An arginine on a helix near the C-terminus stands out in the binding site of this target, an HK97 gp10 family phage protein from Sphingomonadaceae. The starting design, a 71-residue minibinder, surrounds it with side chains from helices 1 and 3. All structures and binding effects described here are computed, and none has been measured.

Target sequence: MSILKSLKLAAAAPANPATSEHGFRTKLLRYLAEQKALAEAEIAGTAFNATRRVTRTNEAGEKVRVDAPRSVRRGWFTDANGKMFFQLRYGSKPLEFAKGMNAVEVQNLNEVPEIIGSIIEAINAGELDPQLTAAIAERKANFKPKVKKAAA

Starting design: DEDDPEFEMFLYFLRDMRAYLREYLRYERQGRPREFFAQLTGKQRDWMRDMVRDYDWYAENASPEFRRLLQ

The two are predicted to dock like this:
């Protein structure tokens, strides 16, 4: 028996968060986890207390890291026709799940946690990798570095 | 080290769009934001509209560290 046949051979590369879709994917997963928790709190009628780490100067003049409150924007909305949707957003820009399809229709708020869970599973299975790569490529193609824009 | 995923996403995209955002802010201070957008392609306009919305949100809600990112 060949020694190599007893090994689990694969093609692989290390993650590079600064330039790779892995870093973008990780940020989206964290965003979705928070959106799911926000929806669950809204359904339960409880407060949602999001924080972020900030540096403060204490009474002794020392810099310390503390948790400060922050606002979280809902990823769901109701349109002019009364239909409810969830959007996976990176900032204000919604991800297109397919060409021209930037939202998941939901019946009501109670469906939002389940829909988010399904999106998280799809991301972890790699089903949205083409869409993530396309978003990164579109930005880079349309916003090349410049010192000064020439007259149009 | 940041626990704000939405802000981290904003920073991720700002890296490539910083020069355009600075140019927008210059036009906006002069009362000429429509002229800035008129110079953009359709794709650039779509991205910049969302970037400006995010900038306004974080400028209202962010610490002084955020404001220094654009200097």
């Amino acid at each position: 028996m060949s020694i190599l046949k007893s090994l689990k051979l694969a093609a692989a590369a290390p993650a590079n968060p600064a330039t790779s879709e892995h870093g973008f994917r990780t940020k989206l997963l964290r965003y979705l986890a928070e959106q799911k928790a926000l929806a669950e709190a809204e359904i339960a009628g409880t407060a949602f207390n999001a924080t972020r780490r900030v540096t403060r100067t204490n009474e002794a003049g020392e810099k310390v890291r503390v948790d400060a409150p922050r606002s979280v924007r809902r990823g769901w909305f109701t349109d002019a026709n009364g239909k409810m949707f969830f959007q996976l957003r990176y900032g204000s820009k919604p991800l297109e799940f397919a060409k021209g399809m930037n939202a998941v229709e939901v019946q009501n708020l109670n469906e939002v946690p389940e829909i988010i869970g399904s999106i998280i599973e799809a991301i972890n299975a790699g089903e949205l990798d083409p869409q993530l790569t396309a978003a990164i490529a579109e930005r880079k193609a349309n916003f090349k570095p410049k010192v000064k824009k020439a007259a149009a | 080290d940041e626990d704000d995923p939405e802000f981290e996403m904003f920073l991720y995209f700002l890296r490539d769009m910083r020069a355009y955002l600075r140019e927008y802010l210059r036009y906006e201070r002069q009362g000429r934001p429509r002229e800035f957008f008129a110079q953009l392609t359709g794709k650039q306009r779509d991205w910049m509209r969302d970037m400006v919305r995010d900038y306004d949100w974080y400028a209202e809600n962010a610490s002084p560290e955020f404001r220094r990112l654009l200097q």

The arginine is the target's R139. Every mutation is made in the binder, and each variant is compared with the incumbent, the best design up to that point.

## Trial 1: D4Q

D4, in the binder's N-terminal loop, forms a salt bridge with the target's R70. The predicted effect of D4Q is a looser hold on the target. The variant cannot be placed reliably, but a neutral amide is plausibly a poorer partner for arginine than a carboxylate. D4 stays.

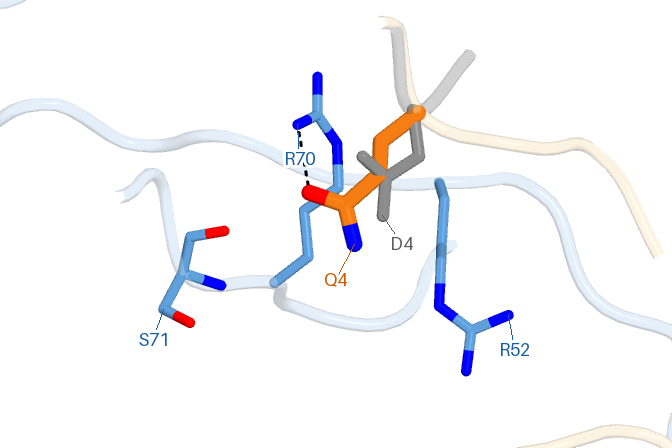
D4Q beside target R52, R70 and S71, with the old side chain in gray, the new one in orange and target residues in blue. These views use one predicted model apiece and draw its polar contacts as dashes; the text counts only contacts that most of the models share.

## Trial 2: F13W

F13, on helix 1, rests against the target's F24, Y90 and R139. With F13W, modelled binding gets better, and this variant becomes the incumbent. Tryptophan keeps those partners, reaches target A135 and I136, and adds a backbone hydrogen bond to R139. The broader contact may account for the gain.

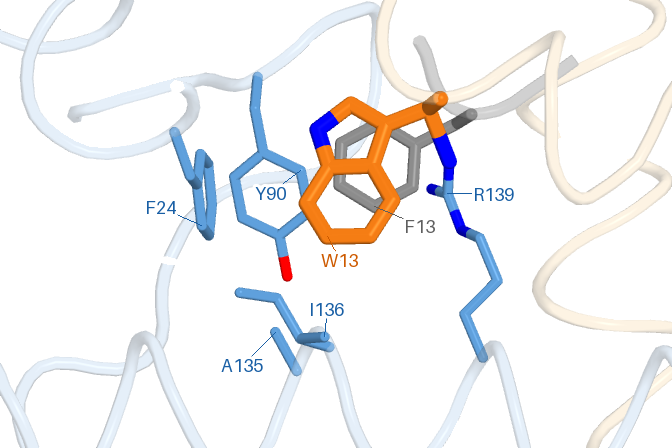
F13W among target F24, Y90, A135, I136 and R139.

## Trial 3: M17Y

M17Y replaces a helix 1 methionine lying against the target's R139 and F143. The result is predicted to be a far looser binder than the incumbent and is set aside. Tyrosine touches the same residues, but binder W13 loses target A135, and binder D54 loses its contact with G91 and its hydrogen bond to the S92 backbone. A rigid ring may displace neighbours that flexible methionine accommodates.

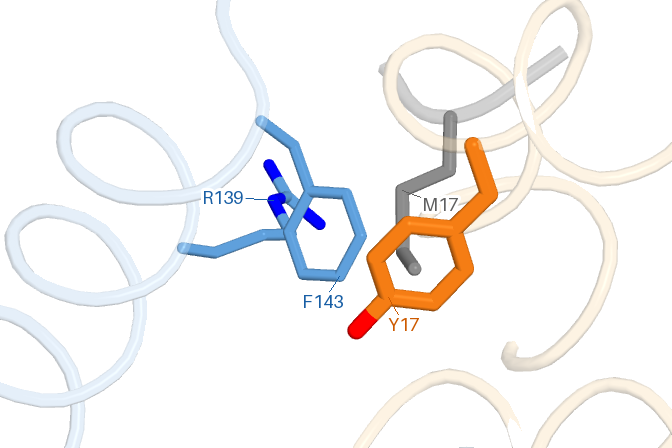
M17Y against target R139 and F143.

## Trial 4: D3A and D54I

Loop residue D3 contacts the target's R52, R53 and R70, while D54, on helix 3, pairs with target R73 and hydrogen-bonds to S92. For the D3A/D54I variant, binding is expected to deteriorate sharply, so both aspartates remain. No dependable pose emerges. Neither replacement can form side-chain hydrogen bonds or salt bridges, a likely cost that cannot be apportioned between them.

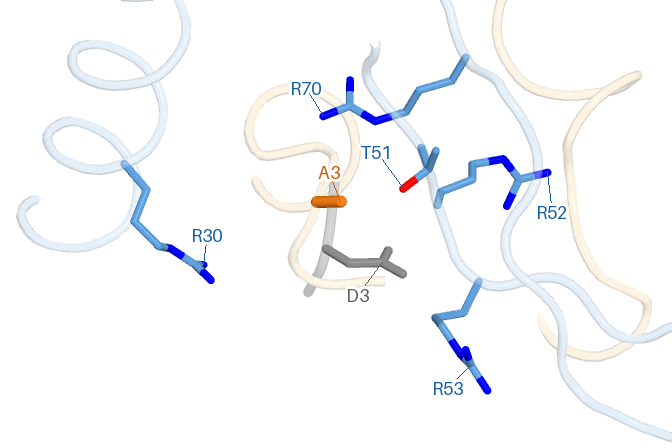
D3A near target R30, R52, R53 and R70.

## Trial 5: F36L

F36, on helix 2, has no persistent contact with the target. F36L greatly reduces predicted binding and is dropped. The variant's placement is uncertain, and interface contacts do not explain the loss. The aromatic ring may support the binder's own fold.

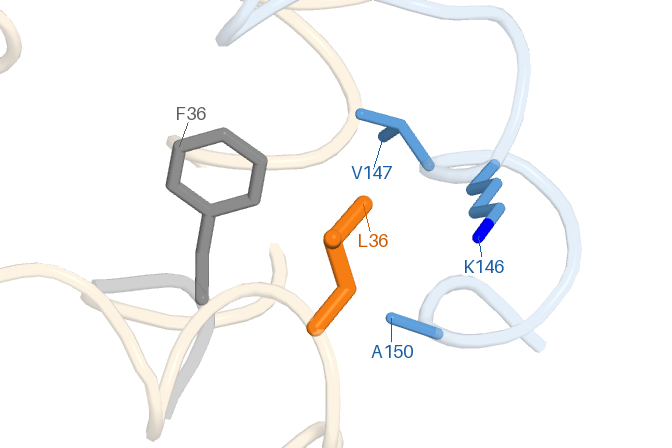
F36L overlaid on the earlier design's pose, with target K146, V147 and A150.

## Trial 6: W13A

W13A removes the ring that meets the target's F24, Y90, A135, I136 and R139. The binder bearing it is predicted to engage the target more tightly than the incumbent, which it replaces. Alanine touches target G91 and R139, while binder E8 gains a salt bridge to K27 and binder P5 contacts Y31. Since tryptophan outranks phenylalanine and alanine outranks both, size alone is no explanation. Helix 1 may settle differently around each side chain.

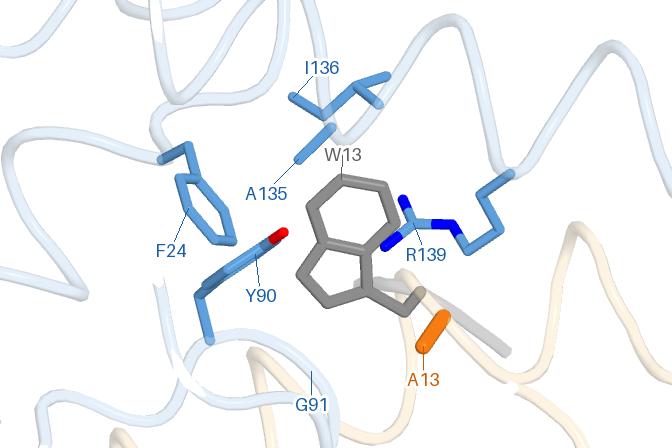
W13A with target F24, Y90, G91, A135, I136 and R139.

## Trial 7: W47D

W47, on helix 3, lies against the target's Y90, K93, R139 and F143 and hydrogen-bonds to E138. The computed effect of W47D is a much looser hold, and W47 is retained. Although no reliable complex is obtained, aspartate presumably gives up a broad packing surface and brings a negative charge near E138.

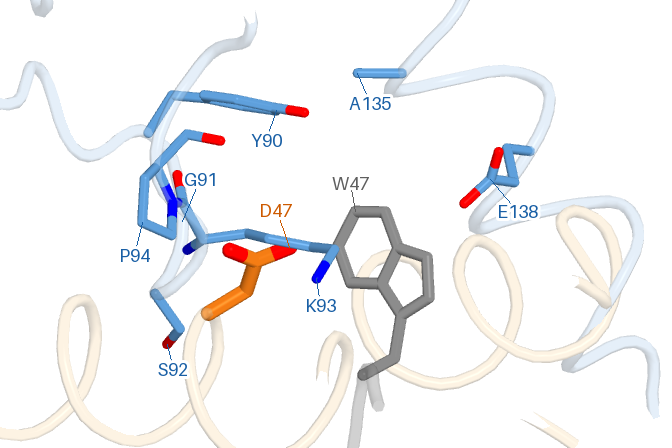
W47D overlaid on the earlier design's pose, with target Y90 through P94, A135 and E138.

## Trial 8: S63L

S63, in a binder loop, hydrogen-bonds to the target's R52. With S63L, predicted binding stays about where it was, and the incumbent stands. Leucine only grazes R52, which suggests that the hydrogen bond contributes little.

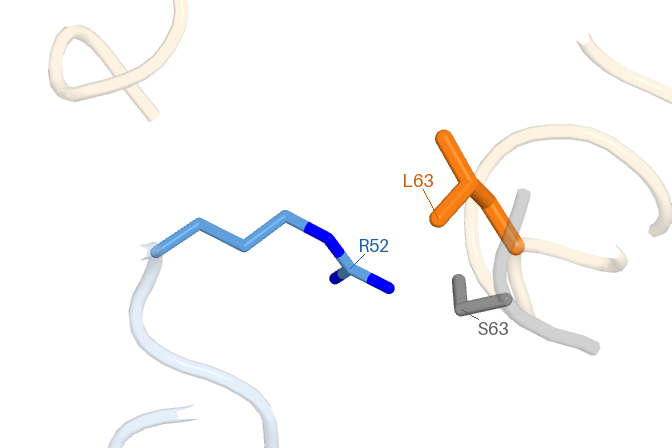
S63L beside target R52.

## Trial 9: E65L

E65L alters a helix 4 glutamate in marginal contact with the target's T55. The variant is modelled as a far looser binder than the incumbent and is not kept. It has no trustworthy pose, and so faint a contact cannot explain the drop. An acid may simply suit this arginine-rich part of the target better than a hydrophobic group.

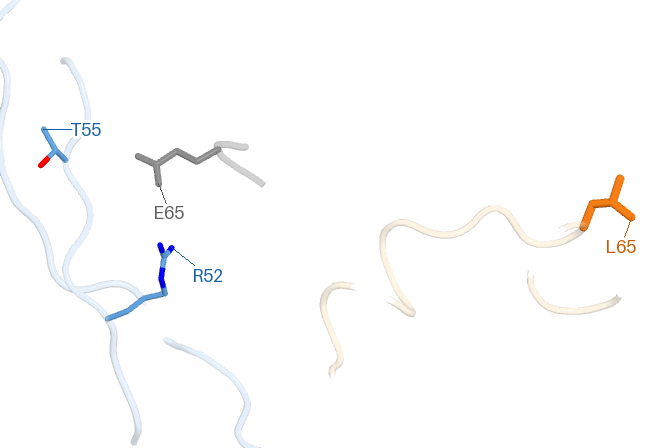
E65L overlaid on the earlier design's pose, with target R52 and T55.

## Trial 10: M51Q

M51, on helix 3, just brushes the target's S92. For the M51Q variant, predicted binding deteriorates markedly, so methionine stays. Glutamine touches S92 just as lightly, but binder E8 loses its salt bridge to target R30, and binder D4 approaches the like-charged E34. A polar residue here may disturb the packing that positions the binder's helices.

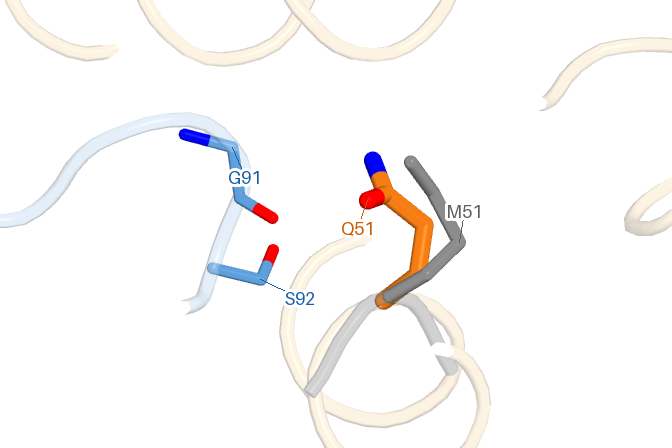
M51Q near target G91 and S92.

## Trial 11: W47Y

W47Y puts a smaller aromatic ring where tryptophan meets the target's Y90, K93, E138, R139 and F143. It leaves computed binding essentially as it was and is not adopted. Tyrosine still lies against K93, R139 and F143 and hydrogen-bonds to E138. Together with W47D, this suggests that the position needs an aromatic surface, perhaps with a hydrogen-bond donor.

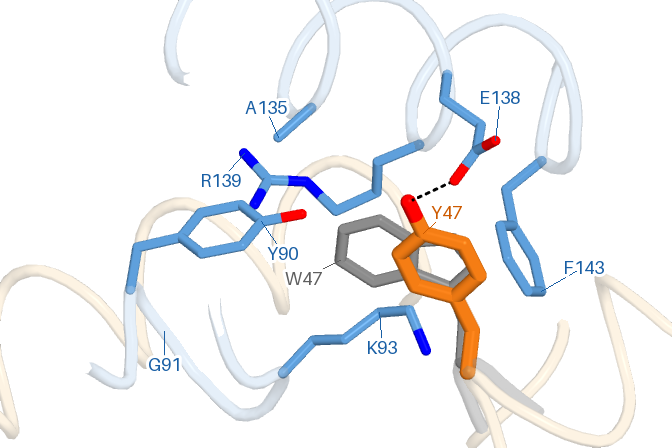
W47Y among target Y90, K93, E138, R139 and F143.

## Trial 12: M51F

M51F replaces the methionine at the edge of the target's S92. The binder bearing it is expected to engage the target about as tightly as the incumbent, which remains in place. Phenylalanine makes fuller contact with S92. The salt bridge from binder E8 to target R30 disappears here too, so its loss is unlikely to explain M51Q. Hydrophobic character at position 51 fits both results better.

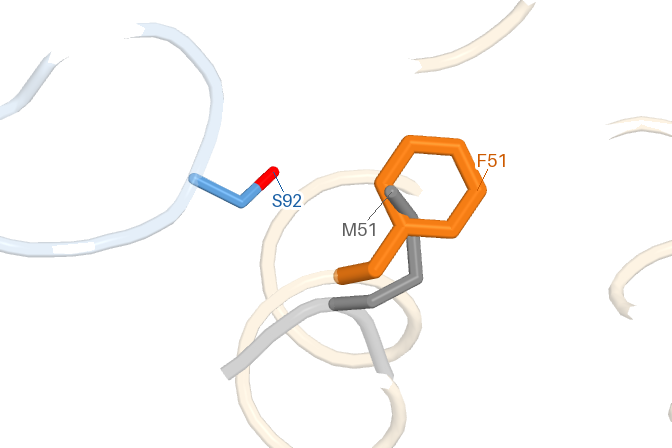
M51F beside target S92.

## Trial 13: Y12D and F66Q

Y12, on helix 1, touches and hydrogen-bonds to the target's H22 and K27, whereas F66, on helix 4, has no lasting target contact. The predicted effect of Y12D with F66Q is a tighter hold, and both enter the incumbent. D12 forms a salt bridge with K27, Q66 lies against target R52, and binder E65 gains a salt bridge to target R56. Better pairing with basic residues is a plausible cause, although neither mutation is tested alone.

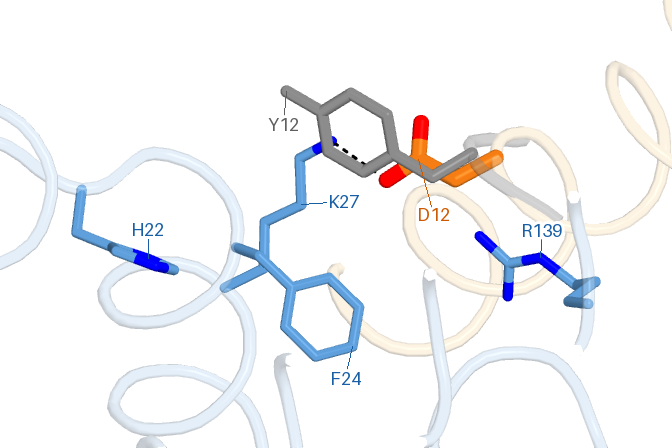
Y12D with target H22, F24, K27 and R139.

## Trial 14: D1S

D1, at the binder's N-terminus, scarcely reaches the target's R30. With D1S, modelled binding stays roughly level, and the mutation is not carried forward. Serine makes no stable target contact, consistent with a peripheral position. The bridge from binder E65 to target R56 also lapses, apparently at little cost.

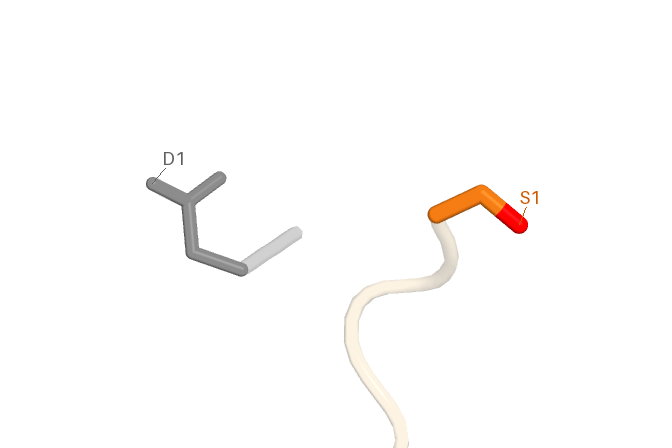
D1S with the old binder overlaid on the new pose and no target residue close enough to draw.

## Trial 15: E8D

E8D shortens a helix 1 side chain that leans on the target's K27 and pairs with R30. The variant is predicted to be about as tight a binder as the incumbent, so E8 stays. Aspartate keeps the salt bridge but loses the K27 contact, suggesting that the extra length is dispensable.

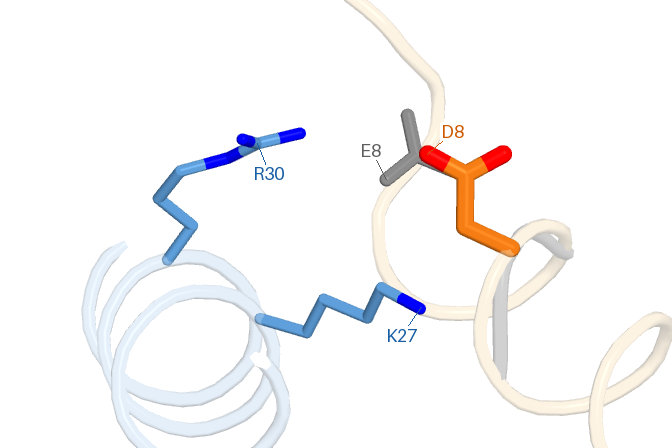
E8D beside target K27 and R30.

## Trial 16: K43T and E65D

K43, on helix 3, forms a salt bridge with the target's E138, while E65 touches target V54 and pairs with R56. For the K43T/E65D variant, predicted binding is about unchanged, and neither mutation is kept. T43 contacts target E138 and N142, and D65 only skims R52 and V54. Both salt bridges appear expendable, although opposing effects could cancel. In light of E65L, charge or polarity at position 65 may matter more than any particular pairing.

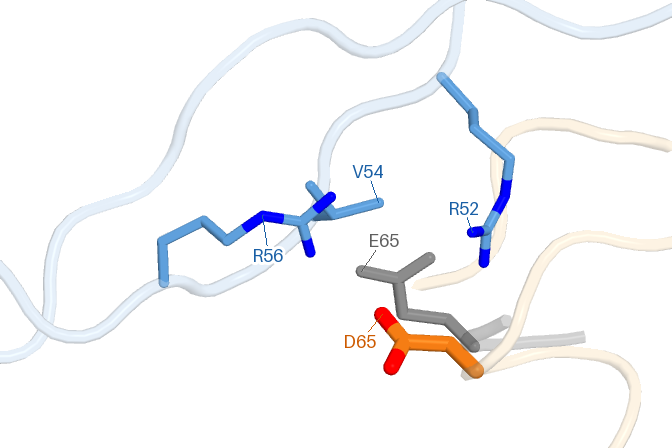
E65D near target R52, V54 and R56.

## What the target favors

The best design overall is the variant from trial 13. It differs from the start by Y12D, F13A (by way of tryptophan) and F66Q, and its predicted binding is far better, with a confidently modelled interface.

Final design: DEDDPEFEMFLDALRDMRAYLREYLRYERQGRPREFFAQLTGKQRDWMRDMVRDYDWYAENASPEQRRLLQ

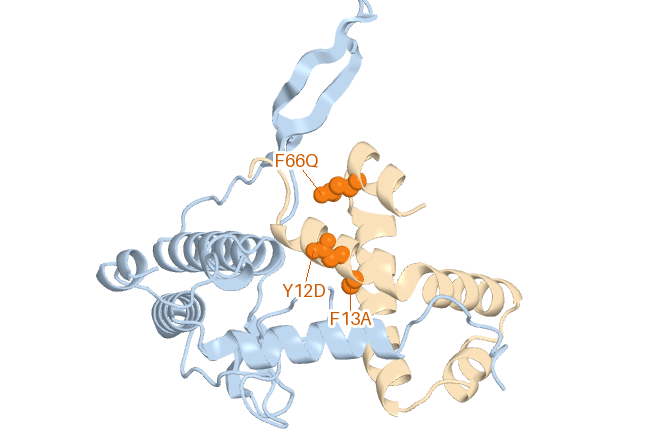
The final complex, with the target in pale blue, the binder in pale orange and side chains that differ from the start as orange spheres.

The predictions favor a binder that meets this basic surface with acidic side chains. Binder D4 pairs with target R70, E6 and D54 with R73, E8 with R30, D12 with K27, and D16 with R139 and K140, although not all of these are tested individually. Around the target's R139 and F143, they favor flexible methionine at binder position 17 and tryptophan or tyrosine at 47, with binder Y20 and M48 also covering F143. Alanine ranks highest of the residues tried at 13, and glutamine at 66 is favored in combination with D12.

Positions with little direct contact also matter: the models prefer phenylalanine to leucine at 36, a hydrophobic residue at 51 and an acid at 65. They tolerate the substitutions tried at 1, 8, 43 and 63. They argue against neutralizing D4, removing the acids at 3 and 54 together, or placing tyrosine at 17, aspartate at 47, glutamine at 51 or leucine at 65.